A minibinder against a Rubinisphaera brasiliensis protein

Our target was a carboxypeptidase regulatory-like domain-containing protein from Rubinisphaera brasiliensis, or possibly one domain of it. Its binding site consisted mostly of strands and loops, with hydrophobic side chains set among charged groups and exposed backbone.

The target sequence: MRVSIAAVLTAFSLFLTGCGGGGDTPDLGKVYGKVTIDGNPAASVLVTYTPAAGGRQSIGETGPDGSYQLVYSSDNMGAIIGEHNVTISSIVELDPESADTMNPGSSVPKEYLDVTKTVTVDAGSNEIDLTYP

The starting minibinder, 76 residues long: SEETIKSIISIGYNIKQAFKKNGNLSPEQKDKLRDAFPKMIQMRQNFKSKKEKKLIKEFFKYYKFIRKLYKKYFLQ

Predicted starting complex, target first:
Amino acid sequence: MRVSIAAVLTAFSLFLTGCGGGGDTPDLGKVYGKVTIDGNPAASVLVTYTPAAGGRQSIGETGPDGSYQLVYSSDNMGAIIGEHNVTISSIVELDPESADTMNPGSSVPKEYLDVTKTVTVDAGSNEIDLTYP
Amino acid sequence: SEETIKSIISIGYNIKQAFKKNGNLSPEQKDKLRDAFPKMIQMRQNFKSKKEKKLIKEFFKYYKFIRKLYKKYFLQ
């Protein structure tokens, strides 16, 4: 085990300075659940998990039954382990040639667009249901 | 905010050109797509002025394309 101490220190220094949000995947927990708005499953809702300590957001889109799963990156499902601020938004299909781009439809009432929920993501699998109100 | 709208449009344009050229996206380009989609959703919610009507219309052209690819790569 005679690894040069200088080589170890140099490699350590390079890794510490290279943080920029590419390549490395932090520890993730898988997240799924359902979104309910005013007592009904909410379809076509974008769910955004923003890590409180910083890092890349995770997003999911609800299906017809209100269910969602989070995507972290093209290759990884889930969200960074830790506390998250959760918001929701409407996903609408628009044709820019025929739709009113100033007032597109919304499946999420305006009062819930300003609501932020706080949740914790643990290692493994997390079932987190989001209810509005 | 006009500068922010133009920045998102530029990202949408670059993704569209890459997809048209290759018929697919690389993992890095898929990550840029995934990151762009929620930003476009958030920006859409905040359109309140009619002053930038042409820019907003161009934005929604690229939103439609980005939405199509998001469904392709990130929904079943």

Every structure and binding effect described here was predicted by computation, not measured.

At the outset, the binder met the target with its second and third helices. These covered the target's Leu46, Ile59, Ile91 and Leu94, and formed salt bridges with its Arg56, Glu61 and Glu93. Each round mutated the best design so far, which I will call the parent sequence.

1. We began with binder Tyr63 to Arg, in the third helix, and the variant was predicted to engage the target less strongly than the parent sequence. Arginine kept the tyrosine's hydrogen bond to the backbone of target Val92, but the binder shifted, picking up contacts with target Ser44, Leu46 and Thr48. Perhaps the rigid ring helped seat the helix in a way that a flexible, charged chain could not.

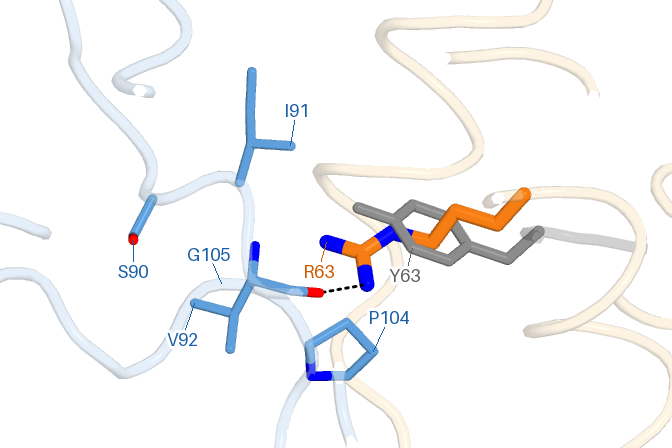
Binder Tyr63 to Arg near target Ile91, Val92 and Pro104, with the old side chain gray, the new one orange and target residues blue. In every panel, a dashed line is a polar contact in that particular model; the text goes by what most predictions agree on, which may be fewer bonds.

2. Next came binder Lys50 to Arg, in a loop, with Tyr70 to Phe, in the third helix. Together, the prediction said, they would probably compromise binding. Position 50 had no lasting contact either way, and both rings at 70 rested on target Ile59. Binder Tyr63, however, lost its hydrogen bond to target Val92, a plausible cost that I could not assign to either mutation alone.

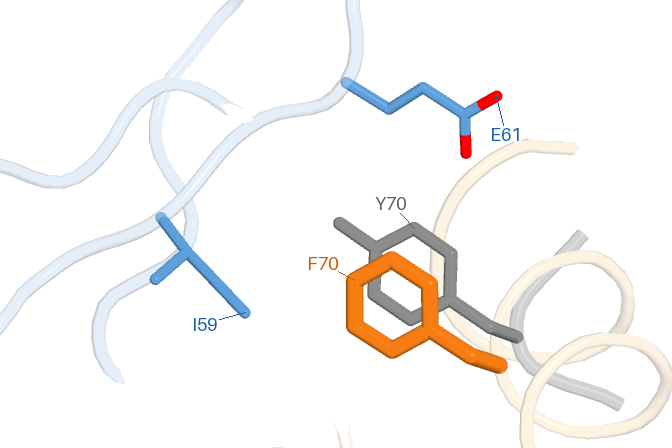
Binder Tyr70 to Phe, beside target Ile59 and Glu61.

3. With Gln45 to Thr in its second helix and Lys50 to Ile in the loop, the binder was expected to prove about equivalent, and the parent sequence stayed. The shorter threonine gave up a hydrogen bond to target Ser89. The binder also shifted, bringing its Phe60 against target Ala99, which may have offset the loss.

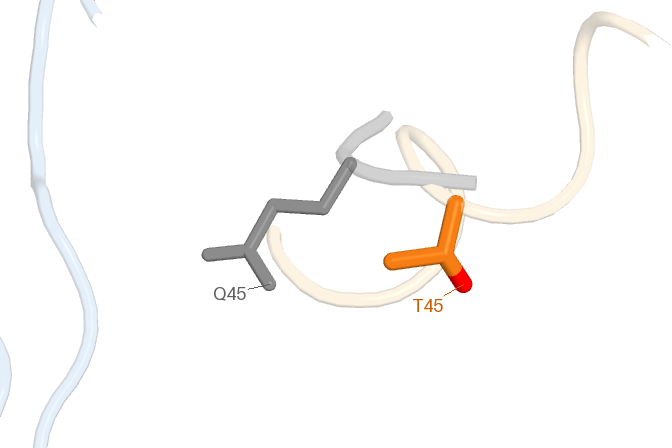
Binder Gln45 to Thr, with the old binder laid onto the new pose and no target residue near enough to draw.

4. Binder Arg34 to Gln, in the second helix, was checked in silico with Phe60 to Tyr, in the third, and the pair looked like a large downgrade. Arginine had hydrogen-bonded to the backbone of target Gln57 and Val71, while phenylalanine had lain against target Leu94 and Thr101. The variant could not be placed reliably on the target, so there were no new contacts to interpret, and either mutation might have been responsible.

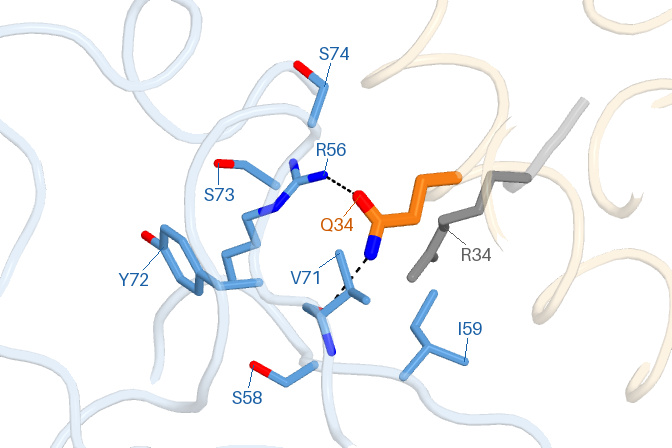
Binder Arg34 to Gln, among target Arg56, Ile59 and Val71.

5. The binder's Ile41 to Val variant, changed in the second helix, engaged the target more strongly in the model than the parent sequence did. Valine, one carbon smaller, still sat against target Leu46 and Ile91, and binder Gln45 gained a hydrogen bond to the backbone of target Ser90. My reading was that less bulk let the helix settle more comfortably. This became the parent sequence.

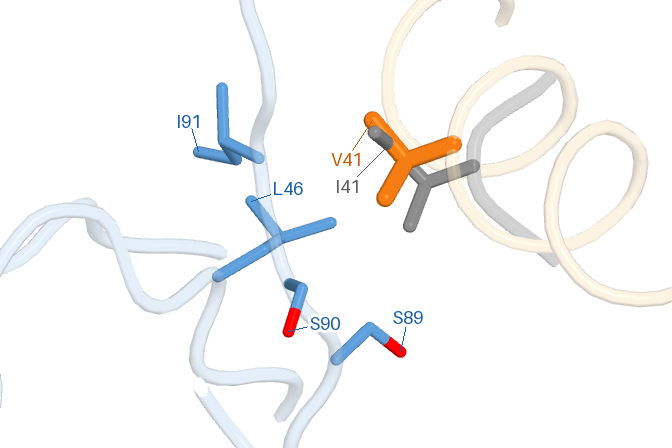
Binder Ile41 to Val, with target Leu46, Ser90 and Ile91.

6. One helical turn along, binder Gln45 to Val was predicted to impair binding. Glutamine had touched target Ser89 and Leu113 besides bonding to the Ser90 backbone. Valine, short and without a polar tip, kept none of this, and binder Phe47 also came away from target Met102. Those losses probably accounted for the decline.

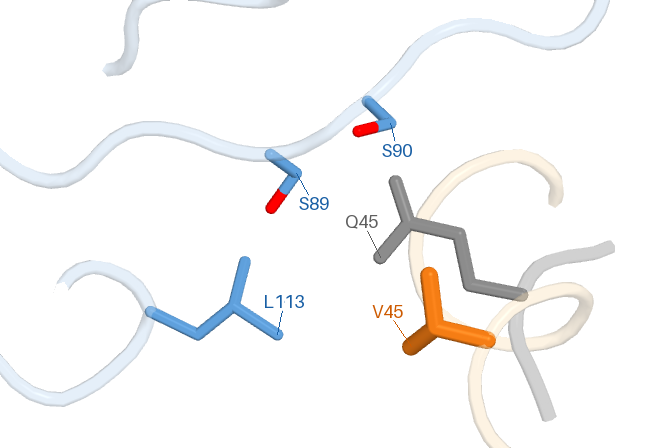
Binder Gln45 to Val, near target Ser89, Ser90 and Leu113.

7. With Phe47 to Tyr installed in its loop, the binder was computed to be about as good as before, and the mutation was not kept. Tyrosine lost the phenylalanine's contact with target Met102, while binder Lys64 gained one with target Pro96. The changes may simply have balanced.

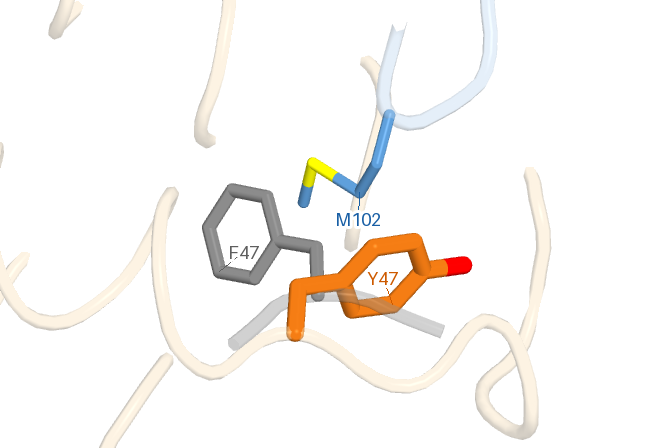
Binder Phe47 to Tyr, alongside target Met102.

8. This round combined binder Gln45 to Met with Tyr63 to Trp, and in silico it looked like a downgrade. Methionine held none of the glutamine's contacts, and tryptophan leaned on target Ile91 instead of bonding to the Val92 backbone. Binder Phe47 lost target Met102 too. Hydrophobic bulk seemed a poor exchange for backbone hydrogen bonds, though I could not separate the two mutations.

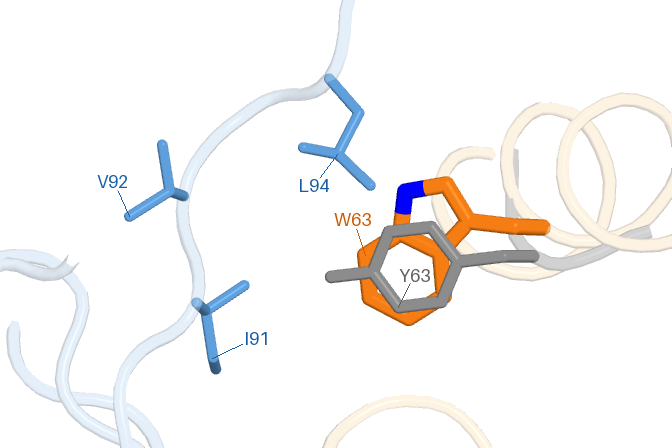
Binder Tyr63 to Trp, with target Ile91, Val92 and Leu94.

9. The binder carrying Phe60 to Ala, in the third helix, was predicted to hold the target more strongly than the parent sequence. The ring had touched target Leu94, Pro96 and Met102, and alanine still reached Leu94 and Pro96. No new contact explained the gain, although this target loop may have accommodated a methyl group more easily. Ala60 joined Val41 in the parent sequence.

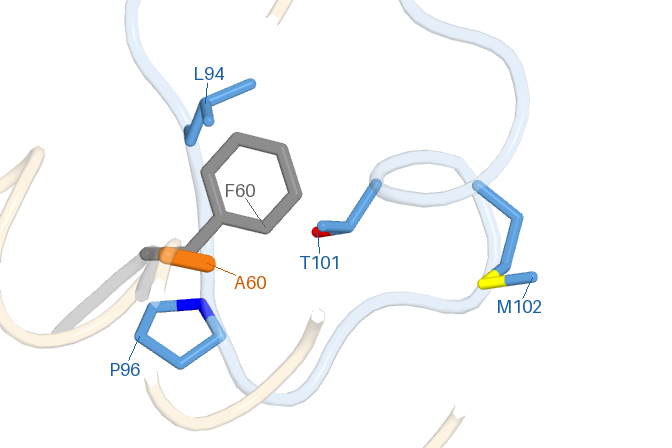
Binder Phe60 to Ala, among target Leu94, Pro96, Thr101 and Met102.

10. Binder Ala36 to Thr and Gln42 to Lys, both in the second helix, were together computed to improve binding. Neither original residue had a persistent target contact, nor did the threonine, and the lysine only grazed target Ser89. Elsewhere, binder Phe59 came to rest on target Leu94. The benefit may therefore have been indirect, and neither mutation could claim it alone. Both entered the parent sequence.

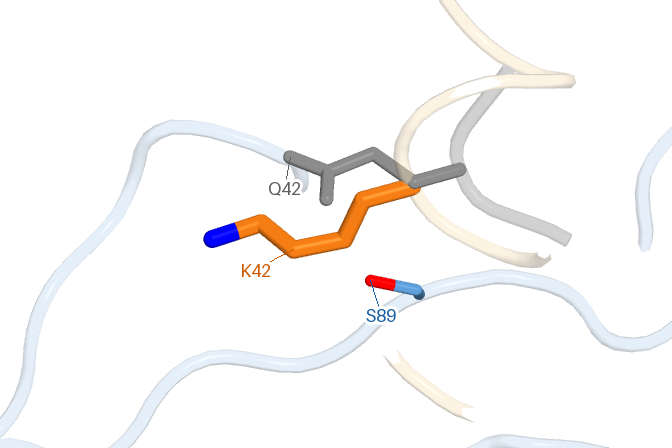
Binder Gln42 to Lys, near target Ser89.

11. With Phe47 to Asn in the loop, the binder was expected to prove far inferior. Phenylalanine had nestled against target Met102, whereas the small, polar asparagine hardly reached it. Yet tyrosine had lost that contact in an earlier parent sequence at no evident cost. I therefore suspected that the aromatic ring also did something else, perhaps supporting the binder's own loop.

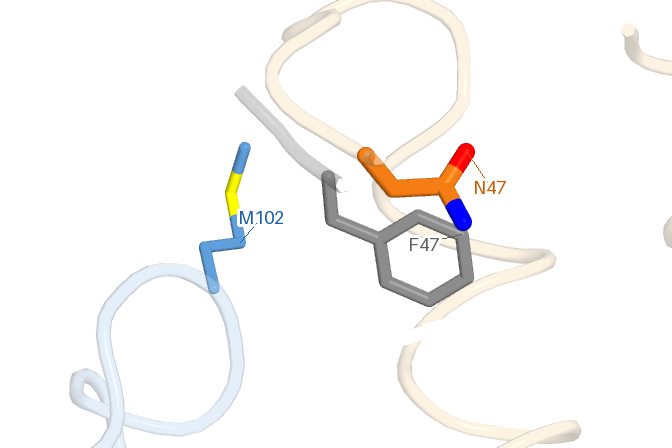
Binder Phe47 to Asn, alongside target Met102.

12. Checked computationally, binder Arg34 to Tyr looked like a step down. Arginine had bonded to the backbone of target Gln57 and Val71, despite the nearby positive charge of target Arg56. Tyrosine removed that like-charge pairing, lay against target Arg56, Ile59, Val71 and Tyr72, and bonded to the Ile59 and Val71 backbone. But the Gln57 bond disappeared, as did the contact of binder Lys61 with target Pro96. Those losses may have outweighed the additions, though the contacts gave no clear answer.

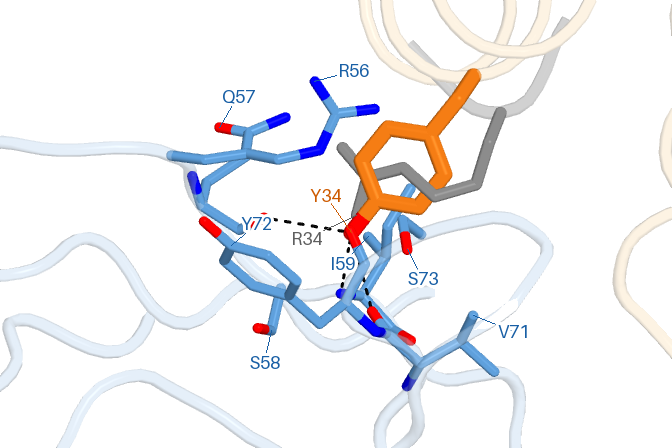
Binder Arg34 to Tyr, among target Arg56, Gln57, Ile59, Val71 and Tyr72.

13. The binder's Pro38 to Ala variant, altered in the second helix, was modelled as engaging about as strongly as the parent sequence, which stayed. Both residues touched target Ile59. The salt bridge to target Arg56 passed from binder Asp35 to Asp31, and binder Lys57 reached target Pro96, while binder Arg34 and Arg67 lost some packing. Apparently these exchanges roughly cancelled.

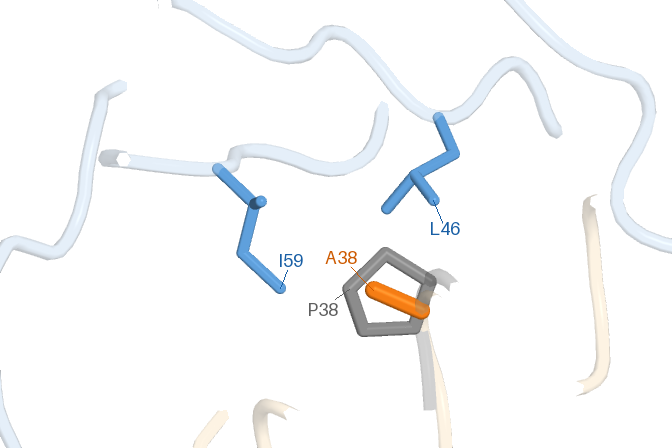
Binder Pro38 to Ala, with target Leu46 and Ile59.

14. Binder Lys64 to Ile, in the third helix, was predicted to leave binding essentially untouched and was not carried forward. Lysine had only brushed target Leu94 and Pro96, and isoleucine made fuller hydrophobic contact with them. However, binder Arg44, Phe59 and Ala60 all lost touch with Leu94, so the packing seemed merely to have been redistributed.

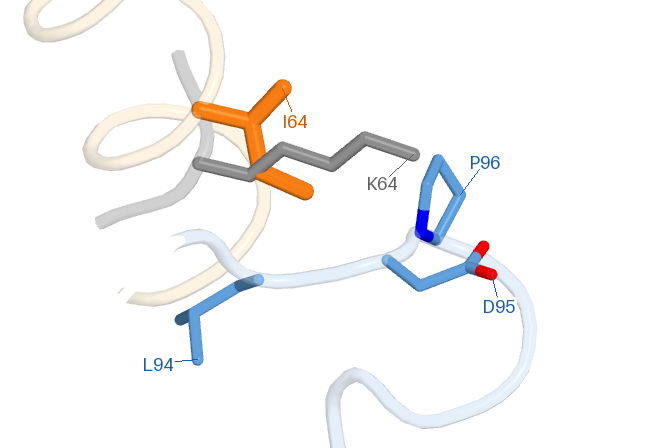
Binder Lys64 to Ile, near target Leu94, Asp95 and Pro96.

15. With Thr4 to Met installed in its first helix, the binder was expected to be about equivalent, and the parent sequence stood. Neither residue made sustained contact with the target, so the longer hydrophobic chain presumably had nothing to offer the interface.

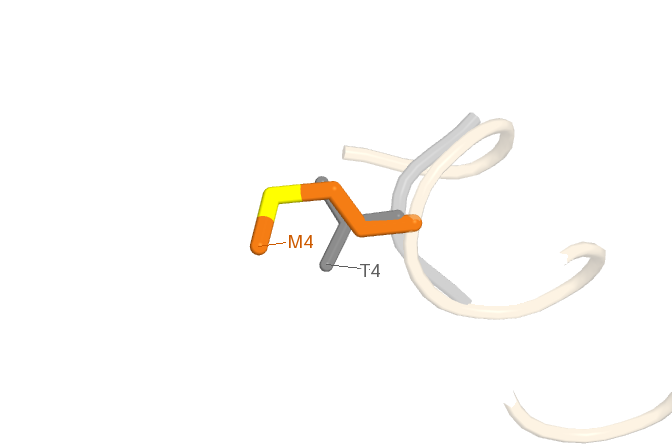
Binder Thr4 to Met, with no target residue close enough to show.

16. Binder Gln45 to Pro was checked in silico together with Ala60 to Phe, and the result looked like a downgrade. Proline, which can distort a helix, lost all the glutamine's contacts. The restored phenylalanine touched target Leu94 and Thr101, leaving target Pro96 to binder Lys64, while binder Arg44 and Phe59 lost packing around Leu94. Earlier rounds made both mutations plausible contributors.

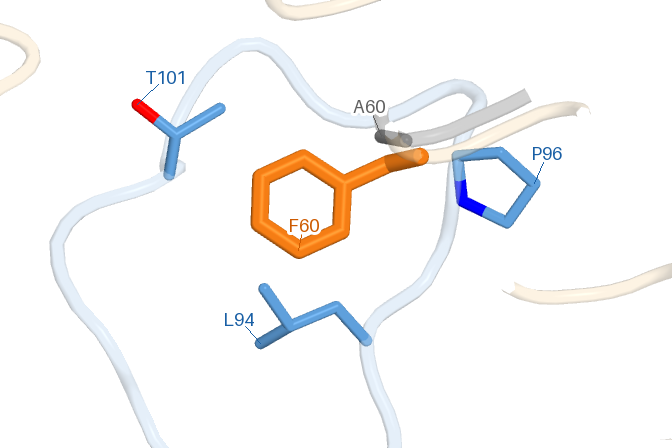
Binder Ala60 to Phe, with target Leu94, Pro96 and Thr101.

17. The binder with Glu28 to Lys, early in the second helix, was predicted to engage about as strongly as the parent sequence, which was retained. Neither side chain held on to the target, which probably explained why even a charge reversal mattered so little.

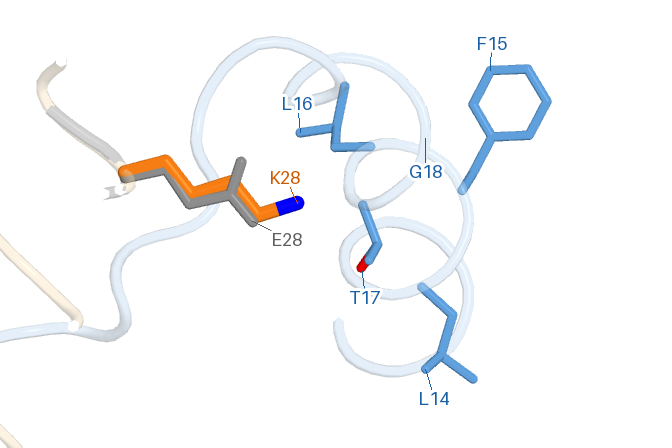
Binder Glu28 to Lys, with target Leu14 through Gly18.

The best design overall was thus the one from round 10, carrying Ala36 to Thr, Ile41 to Val, Gln42 to Lys and Phe60 to Ala. It was predicted to bind far better than the starting design, and its interface was modelled with confidence.

Its sequence: SEETIKSIISIGYNIKQAFKKNGNLSPEQKDKLRDTFPKMVKMRQNFKSKKEKKLIKEFAKYYKFIRKLYKKYFLQ

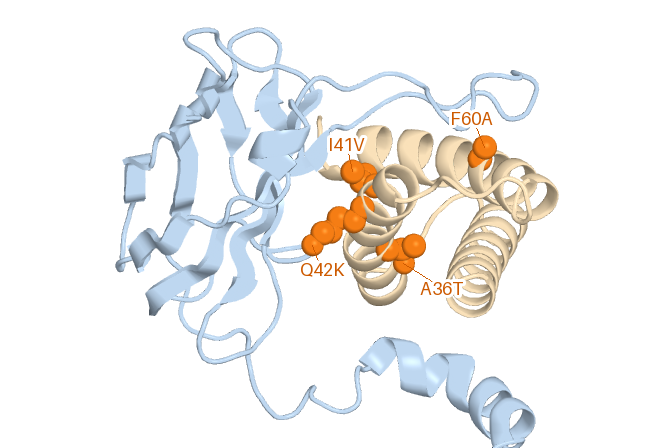
The whole final complex, with the target pale blue, the binder pale orange and side chains that differ from the start as orange spheres.

So what did this target want from a binder? The predictions favored modest hydrophobic side chains at two binder positions: valine at 41, against target Leu46 and Ile91, and alanine at 60, against target Leu94 and Pro96. They favored an aromatic ring at binder position 47, near target Met102, and Thr36 with Lys42 as a pair.

They also favored side chains that reached the target's backbone: binder Arg34 to Gln57 and Val71, binder Gln45 to Ser90, and binder Tyr63 to Val92. Around these, the best design kept salt bridges from binder Asp35 to target Arg56 and from binder Arg67 to target Glu61 and Glu93, although neither binder residue was ever mutated.

As for what to avoid in the binder, the predictions argued most strongly against asparagine at 47 and the pairing of Gln34 with Tyr60, and also against tyrosine at 34, arginine at 63 and the pairing of Arg50 with Phe70. Once Gln45 had found the target backbone, every variant replacing it fared worse, though a variant with threonine there had been tolerated earlier. The changes tried at binder positions 4, 28, 38 and 64 made little predicted difference.